# Fitting a nanobody to a DeoR-like sensor domain

A charged, polar protein surface poses a chemical problem: its groups are already well served by water, and a binder must replace whatever hydrogen bonds it displaces. The site considered here mixes lysines and carboxylates with exposed loop backbone and scattered isoleucines. It belongs to the DeoR-like transcriptional repressor C-terminal sensor domain-containing protein of Inconstantimicrobium porci, and the binder is a 123-residue nanobody. All structures and binding effects described here are computed, not measured in a laboratory.

Target sequence: MADELSYHDNIDVYVLGGKMRCRGVCDDMMTLRQLEAMRFDKGFLTGYGVSSEYGLSNTSINTAALHKTVIENSISSVVLVPSYKIGRTGFSVVDEIEKISILITNKDADKLEIKKIKDKGIKVILV

Starting nanobody: QVQLQESGGGLVQAGGSLRLSCTASGRTSSILYIGWFRQAPGKEREFVATVLWDLPIPDYADSVKGRFTISRDNAKNTVYLQMNSLKPEDTAVYYCAARLAEWYNRRGRINYWGQGTQVTVSS

The predicted pose of the binder on its target:
């Protein structure tokens, strides 16, 4: 799914997740400086947790800063997480839920948490 | 600058149907998704349905799944909410709402709302 979306004409796609933090090469200072100089149509992110109250979060301060930069420098931001991460919060807040444009997760996500996110105006795609 | 104009509300008996329309005008190329929210008296505004602007990927609140259908007419920049099997609990002001692709400083809220259209379902 993410690979199919990454080849749109005007989109530089960046996927951030636990095991793939900066496209296979992770020099956090170099990656952050590179991202700060770039602008994207869509930023694609993962995370440790997503909740209506606390937004997108991670467990690493460096990863959270990198994800925040992607959100700031993208016209829209798409978060992709498996359902068990809905309602979960890590120590390092990335951003509030309202800064996420589209949330993609699995159909078995916590329905009450998903309702809260949708009520705040966030598009949710359940797959 | 996007303007949203709703129509199609009214009074209907339980079990009946209504179709709401929302026409977008202005700089519509920036819309990410569009949809409907509703607010009953004394309650908070709640999500009803959305669809992506460019792709027919709809989503619905659990309370309306199977009864409501959202659709878009690309040629008319119009979104429809077909509401079937209406219940008194569906009584509310229905708002069309659009979210745009926007840089960070403006992001964080639905930027464009219609004025709302009343739907009243009598028992």
């Amino acid at each position: 799914m993410a690979d199919e979306l990454s080849y749109h004409d005007n989109i530089d796609v960046y996927v951030l997740g636990g095991k793939m933090r900066c496209r296979g090469v992770c020099d956090d200072m170099m990656t952050l400086r590179q991202l700060e100089a770039m602008r994207f149509d869509k930023g694609f992110l993962t995370g440790y947790g997503v909740s209506s109250e606390y937004g997108l979060s991670n467990t690493s301060i460096n990863t959270a800063a990198l994800h925040k930069t992607v959100i700031e420098n993208s016209i829209s931001s798409v978060v992709l997480v498996p359902s068990y991460k809905i309602g979960r919060t890590g120590f390092s807040v990335v951003d509030e839920i309202e800064k996420i444009s589209i949330l993609i997760t699995n159909k078995d996500a916590d329905k009450l948490e998903i309702k809260k996110i949708k009520d705040k105006g966030i598009k949710v795609i359940l797959v | 600058q996007v303007q949203l104009q709703e129509s199609g509300g009214g009074l209907v008996q339980a079990g009946g149907s209504l179709r709401l329309s929302c026409t977008a005008s202005g700089r519509t190329s920036s819309i990410l998704y569009i949809g409907w929210f509703r607010q009953a008296p004394g309650k908070e505004r709640e999500f009803v349905a959305t669809v992506l602007w460019d792709l027919p990927i709809p989503d619905y609140a659990d309370s309306v799944k199977g009864r409501f259908t959202i659709s878009r007419d690309n040629a008319k920049n119009t979104v429809y909410l077909q509401m079937n099997s209406l219940k008194p609990e569906d009584t509310a002001v229905y708002y069309c709402a659009a979210r745009l692709a926007e840089w960070y400083n403006r992001r964080g809220r639905i930027n464009y709302w219609g004025q709302g259209t009343q739907v009243t379902v009598s028992s």

Residues are numbered sequentially along each chain, not by an antibody scheme. Each step makes one or two swaps in the incumbent, the best design so far.

## Step 1: Tyr33 to Ile

Tyr33, in the binder's CDR1 loop, hydrogen-bonds to the backbone of target Ser101, Gly121 and Lys123 and rests against Lys123. Against the target, the Ile33 form is predicted to perform worse than the incumbent.

Isoleucine still touches that lysine but cannot make the hydrogen bonds, which probably explains the decline. A new bond from binder Arg99 to the target's Gly121 backbone does not compensate.

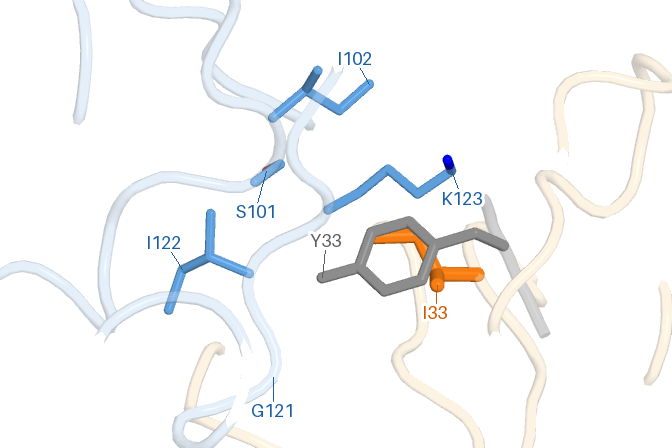
Tyr33 to Ile beside target Ser101, Gly121 and Lys123, with the old side chain gray, the new one orange and target residues blue. Here and below, any dashes link polar atoms that lie close in one sampled model; the discussion ignores those that don't recur across predictions.

## Step 2: Trp103 to Arg

In CDR3, Trp103 lies against target Arg39, Asn73, Ser74 and Ile75. Taken on its own, the swap to arginine appears in the model to disfavor binding strongly.

Arginine only grazes this patch, and binder Glu102 loses its backbone bond to target Ile75. A flexible cation is probably a poor substitute for a broad ring, especially beside another arginine.

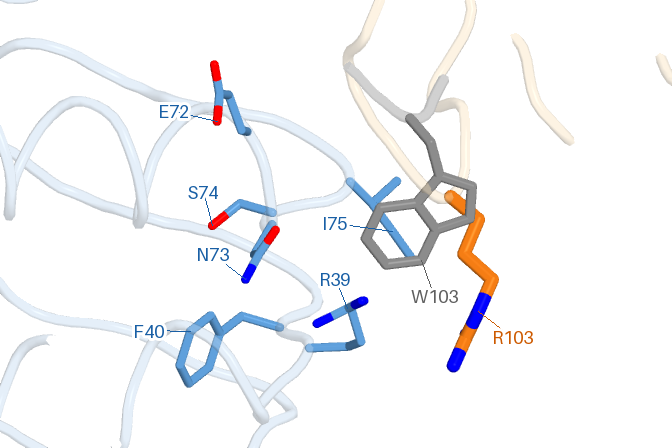
Trp103 to Arg, with target Arg39, Asn73, Ser74 and Ile75.

## Step 3: Val51 to Asp

Val51, in CDR2, has only marginal contact with target Lys123. The predicted effect of aspartate on binding is detrimental.

Asp51 is equally peripheral and forms no salt bridge. Elsewhere, binder Tyr33 loses its bond to target Ser101, and binder Tyr104 loses those parts of its grip that involve target Lys68 and Ile71. The effect seems indirect, since local contacts do not explain it.

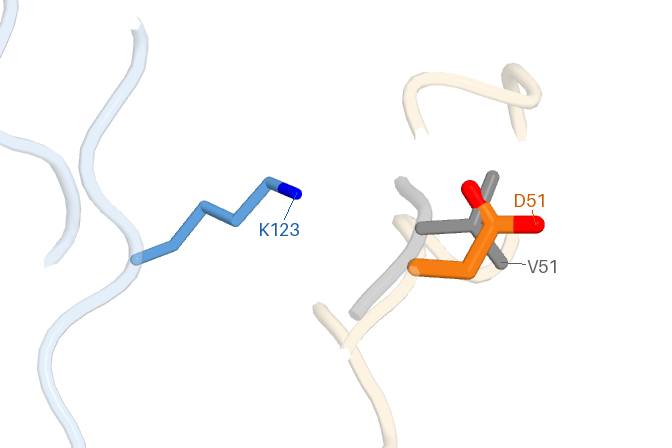
Val51 to Asp, with target Lys123.

## Step 4: Tyr33 to Asn and Leu52 to Phe

Tyr33 bonds to the target's loop backbone, and both it and CDR2 residue Leu52 press against target Lys123. Here is the computed call for the pair: binding is sharply down.

No reliable bound arrangement emerges. Asparagine may be too short to reach the backbone, or phenylalanine may crowd the lysine, but the two effects cannot be separated.

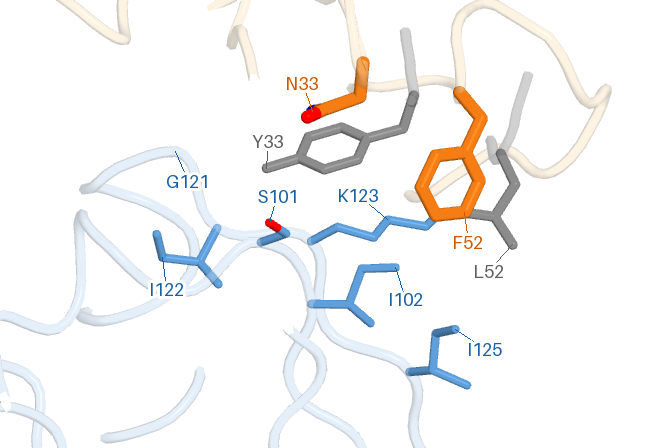
Tyr33 to Asn and Leu52 to Phe, with target Ser101, Gly121, Lys123 and Ile125.

## Step 5: Thr50 to Trp and Asp59 to Ser

In CDR2, Thr50 hydrogen-bonds to target Lys123, while Asp59 forms a salt bridge with target Lys118. Modeling suggests that, with these swaps, the binder loses much of its affinity.

The complex cannot be placed with confidence. Serine gives up the charge pairing and tryptophan adds considerable bulk; either or both could be responsible.

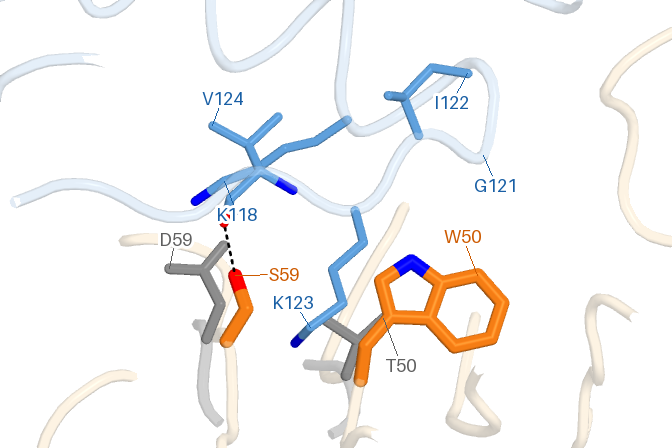
Thr50 to Trp and Asp59 to Ser, with target Lys118, Ile122 and Lys123.

## Step 6: Ile110 to Glu

Ile110, in CDR3, leans on target Gly121. Against the target, the Glu110 form is predicted to perform better than the incumbent, and it is carried forward.

Glutamate finds no stable partner on the target, but binder Asn111 now bonds to the Gly121 backbone. Binder Arg107 releases the backbone of target Ile71 and Ser74, where binder Arg109 is now found. The gain may come from a rearranged CDR3, though the contacts do not settle the cause.

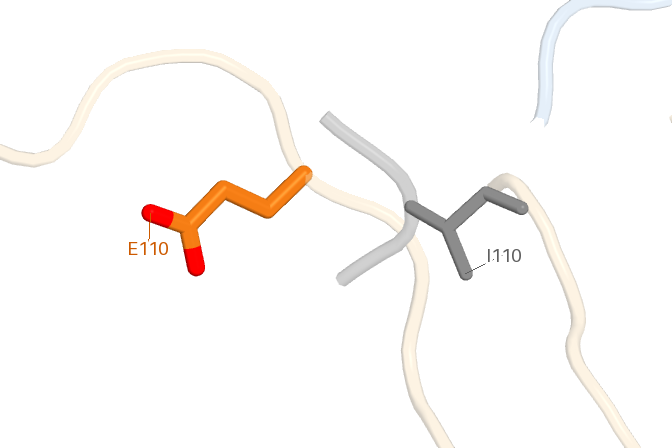
Ile110 to Glu, with the old binder laid onto the new pose and no target residue close enough to draw.

## Step 7: Arg109 to Lys

In the new incumbent, Arg109 hydrogen-bonds to target Ser77 and to the backbone of Ile71, Ser74 and Lys99. Taken on its own, lysine appears to disfavor predicted binding.

Lys109 makes no lasting contact, the binder shifts, and binder Tyr104 loses its bond to target Asp95. Keeping the charge is evidently not enough, perhaps because an amine cannot span the acceptors that a guanidinium group reaches.

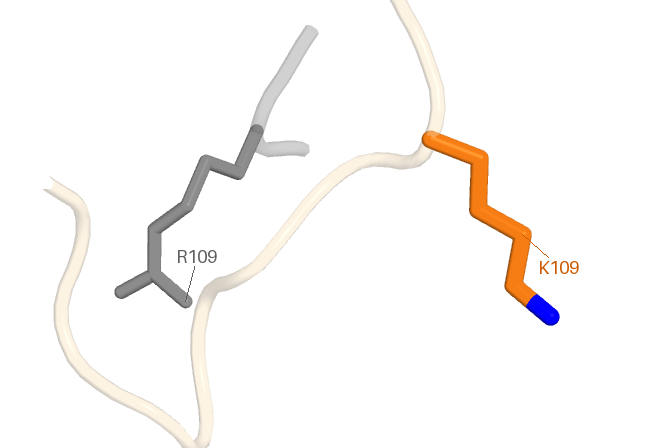
Arg109 to Lys, with the old binder laid onto the new pose and no target residue within drawing range.

## Step 8: Leu32 to Gly

Leu32, in CDR1, only brushes target Ser76 and Ser101. The computed effect of glycine on binding is severely detrimental.

The model finds no convincing complex, which such faint contacts cannot explain. Leucine may support the loop that presents binder Tyr33, whereas glycine would leave it more flexible.

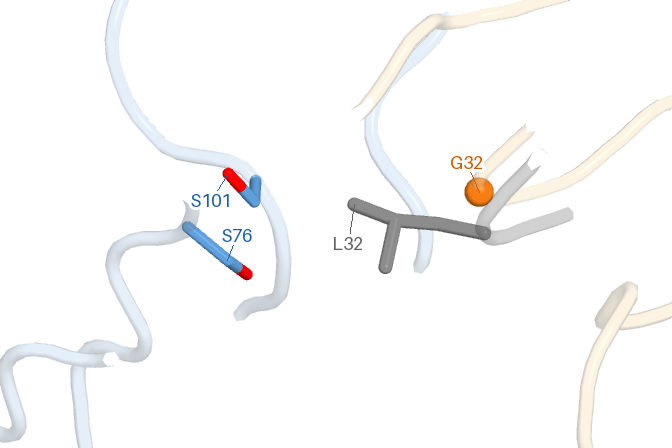
Leu32 to Gly, with target Ser76 and Ser101.

## Step 9: Tyr104 to Gly

Tyr104, in CDR3, sits against target Ile71, Glu72 and Lys99 and hydrogen-bonds to Asp95. Here is the predicted call for glycine: binding is down.

Gly104 has no persistent contact, while the rest of the interface holds. The cost therefore probably reflects the missing ring and hydroxyl themselves.

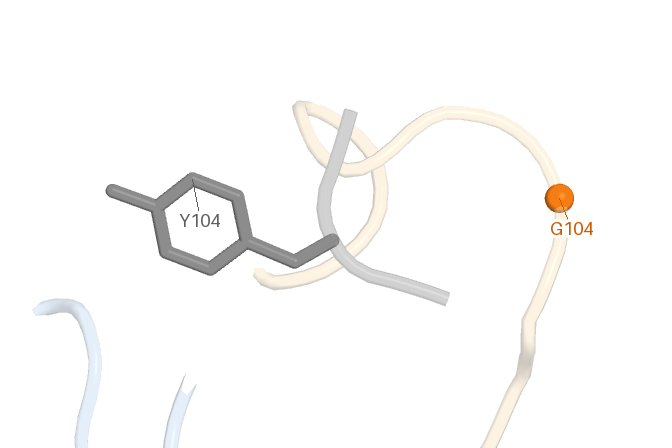
Tyr104 to Gly, with the old binder laid onto the new pose and no target residue near enough to draw.

## Step 10: Ile57 to Asp

Ile57, in CDR2, hydrogen-bonds through its backbone to target Lys123. Modeling suggests that, with aspartate here, the binder retains about the same affinity. The incumbent stays.

Asp57 makes the same bond. A main-chain contact need not depend on the side chain, which likely explains the tolerance.

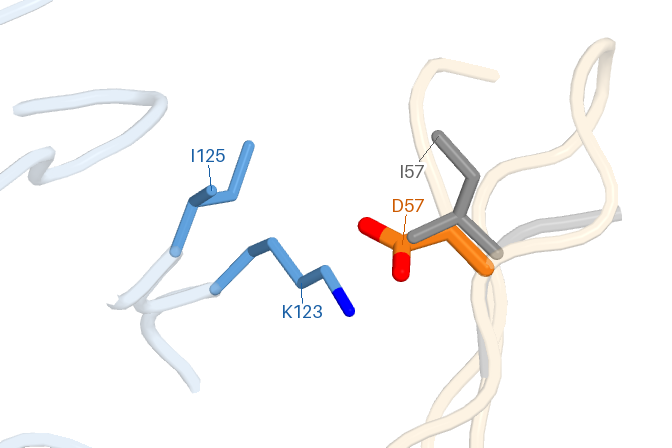
Ile57 to Asp, with target Lys123 and Ile125.

## Step 11: Thr50 to Tyr

Thr50 now simply rests against target Lys123. Against the target, the Tyr50 form is predicted to perform worse than the incumbent.

Tyrosine keeps that contact, touches target Ile122 and bonds to its backbone. However, binder Ile57 loses its bond to Lys123, and binder Tyr33 leaves target Ile102. The ring seems to win its contacts by displacing those of its neighbors.

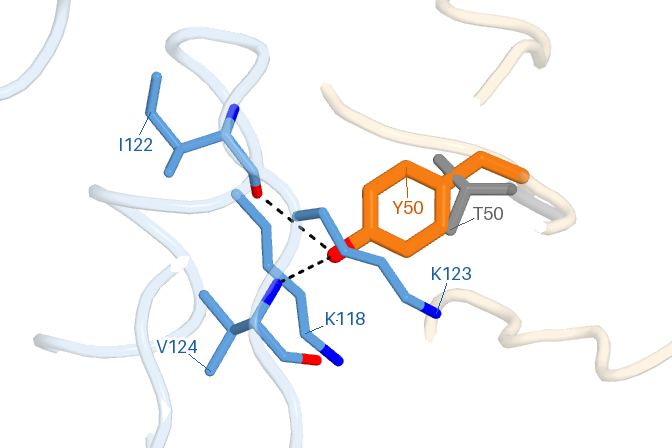
Thr50 to Tyr, with target Lys118, Ile122, Lys123 and Val124.

## Step 12: Leu32 to Arg and Tyr33 to Trp

Leu32 skims target Ser76 and Ser101, while Tyr33 holds the backbone of Ser101, Gly121 and Lys123 and contacts Ile102. Taken together, these swaps appear in the model to disfavor binding heavily.

No dependable pose results. Tryptophan lacks the hydroxyl and arginine puts a charge in place of a nonpolar group, but neither can be singled out.

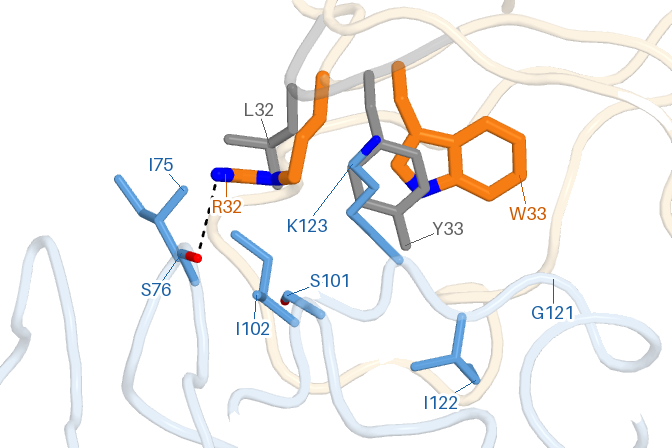
Leu32 to Arg and Tyr33 to Trp, with target Ser76, Ser101, Ile102, Gly121 and Lys123.

## Step 13: Val51 to Lys and Arg109 to Thr

Val51 lies at the fringe of target Lys123, and Arg109 bonds to target Ser77 and the backbone of Ile71, Ser74 and Lys99. The predicted effect of the pair on binding is favorable, and both swaps join Glu110 in the incumbent.

Lys51 remains peripheral. Thr109 settles against target Glu98, Lys120 and Gly121 and bonds to the Lys120 backbone, although binder Asn111 lets go of Gly121. Binder Arg107 regains the backbone of target Ile71, Ser74 and Ile75.

The two arginines may have been competing for one site. Threonine, unlike lysine at 109, finds a separate foothold. Still, neither swap is tested alone, so the credit stays with the pair.

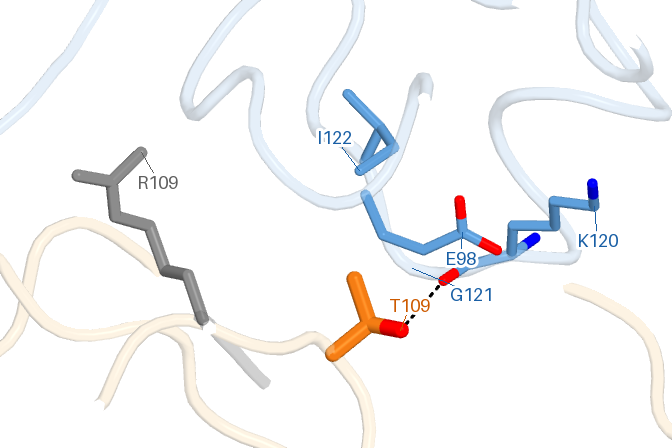
Arg109 to Thr, with the old binder laid onto the new pose, beside target Glu98, Lys120, Gly121 and Ile122.

## Step 14: Trp103 to Phe

Trp103 still covers target Arg39, Asn73, Ser74 and Ile75. Here is the modeled call for phenylalanine: binding is down.

Phe103 touches the same residues, but binder Tyr104 loses target Ile71 and Asp95. Tyr104 also slipped with arginine at 103, so the large indole may help position its neighbor.

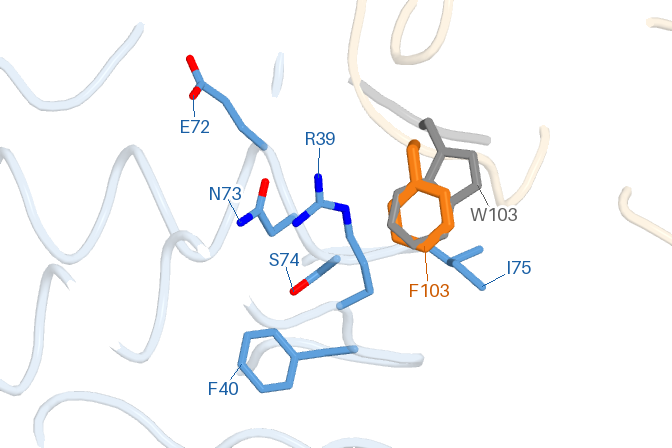
Trp103 to Phe, with target Arg39, Asn73, Ser74 and Ile75.

## Step 15: Thr50 to Val and Tyr104 to Ser

Thr50 contacts target Lys123. Tyr104 bonds to target Lys68 and Asp95 and lies against Ile71, Glu72 and Lys99. Modeling suggests that, with both swaps, the binder loses a great deal of affinity.

Val50 scarcely reaches Lys123, and Ser104 only grazes Glu72. Binder Ile57 and Arg107 also lose hydrogen bonds. The glycine result suggests that removing the Tyr104 ring contributes, but valine's share is unknown.

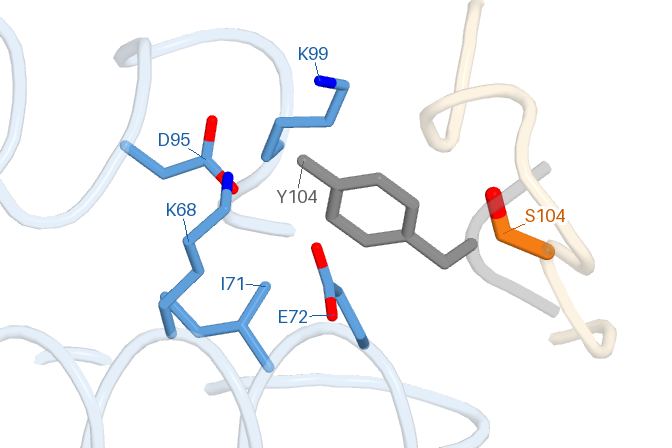
Tyr104 to Ser, with target Lys68, Ile71, Glu72, Asp95 and Lys99.

## Step 16: Tyr33 to Glu and Thr109 to Ile

Tyr33 bonds to the backbone of target Ser101, Gly121 and Lys123, and Thr109 to that of Lys120. Against the target, this form is predicted to perform far worse than the incumbent.

Glu33 forms a salt bridge with Lys123, but Ile109 finds no steady contact. The binder shifts, bringing its CDR1 to target Asp41 and Lys42, while framework residues Phe37 and Glu46 lose their partners. Both swaps remove a hydroxyl, and the new charge pairs apparently cannot make up for the lost backbone bonds.

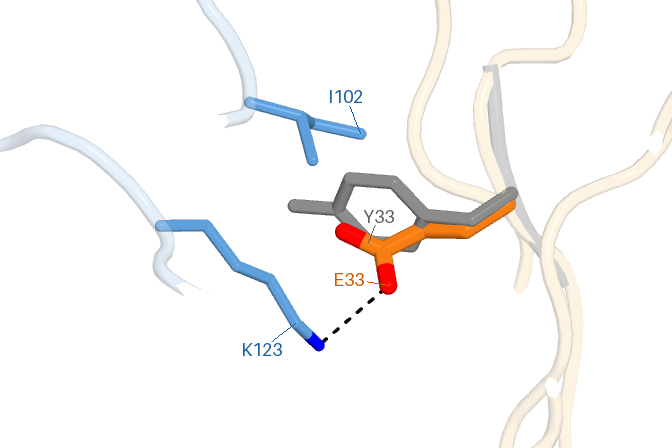
Tyr33 to Glu, with the old binder laid onto the new pose, beside target Ile102 and Lys123.

## Step 17: Arg107 to Pro

Arg107 bonds to target Ser77 and the backbone of Ile71, Ser74, Ile75 and Lys99, and its own backbone also engages Lys99. Taken on its own, proline appears to disfavor predicted binding strongly.

Pro107 holds no stable contact, and binder Tyr104 loses target Lys68 and Ile71. Proline has neither a guanidinium group nor a backbone NH, so it probably dismantles this network and may also distort CDR3.

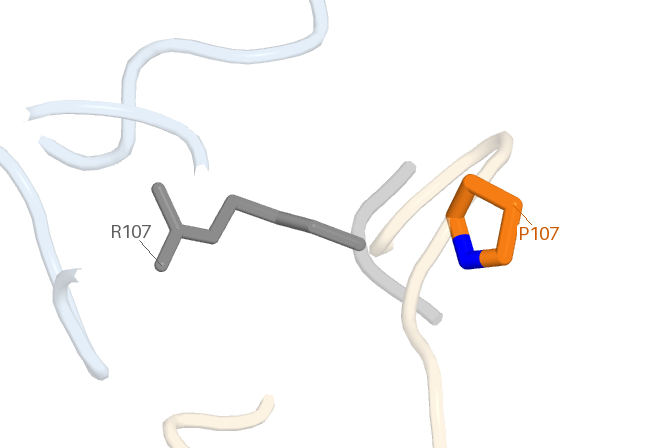
Arg107 to Pro, with the old binder laid onto the new pose and no target residue close enough to show.

## What this target wants from a binder

The best design comes from step 13 and carries Val51 to Lys, Arg109 to Thr and Ile110 to Glu. It is predicted to bind better than the starting nanobody, with a confidently modeled interface.

Final nanobody: QVQLQESGGGLVQAGGSLRLSCTASGRTSSILYIGWFRQAPGKEREFVATKLWDLPIPDYADSVKGRFTISRDNAKNTVYLQMNSLKPEDTAVYYCAARLAEWYNRRGTENYWGQGTQVTVSS

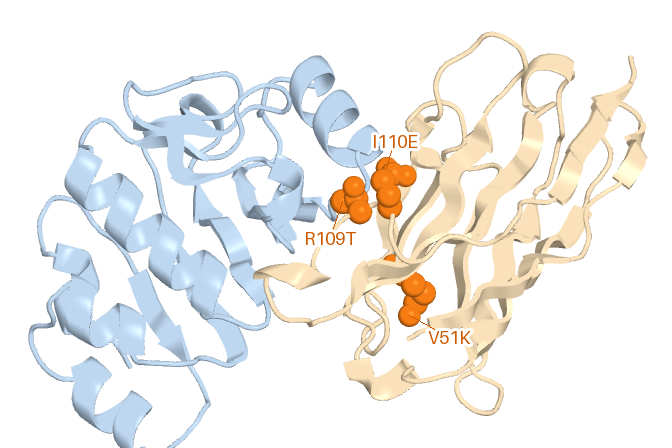
The final complex, with the target pale blue, the binder pale orange and side chains that differ from the start as orange spheres.

The predictions favor hydrogen bonds to the target's exposed backbone, supported by large aromatic side chains. On the binder, position 33 calls for tyrosine to reach target Ser101, Gly121 and Lys123, and position 107 for arginine to tie together Ile71, Ser74, Ile75 and Lys99. Binder Trp103 supplies a broad ring beside target Arg39, and binder Tyr104 combines packing with bonds to target Lys68 and Asp95.

Around this core, the models favor leucine at binder position 32, a compact threonine at 50 and, in company with Lys51, threonine at 109. Position 110 prefers glutamate to isoleucine, while 57 tolerates aspartate. Binder Glu46 and Asp59 pair with target Lys115 and Lys118, and framework residues Phe37 and Phe47 meet target Asp119, though none of these is tested alone.

The predictions discourage shrinking the aromatics, adding bulk at 50, and placing glycine at 32, aspartate at 51 or proline at 107. They also caution against choosing residues by charge alone: on this lysine-rich surface, a well-placed hydrogen bond to backbone appears to matter more than a new salt bridge.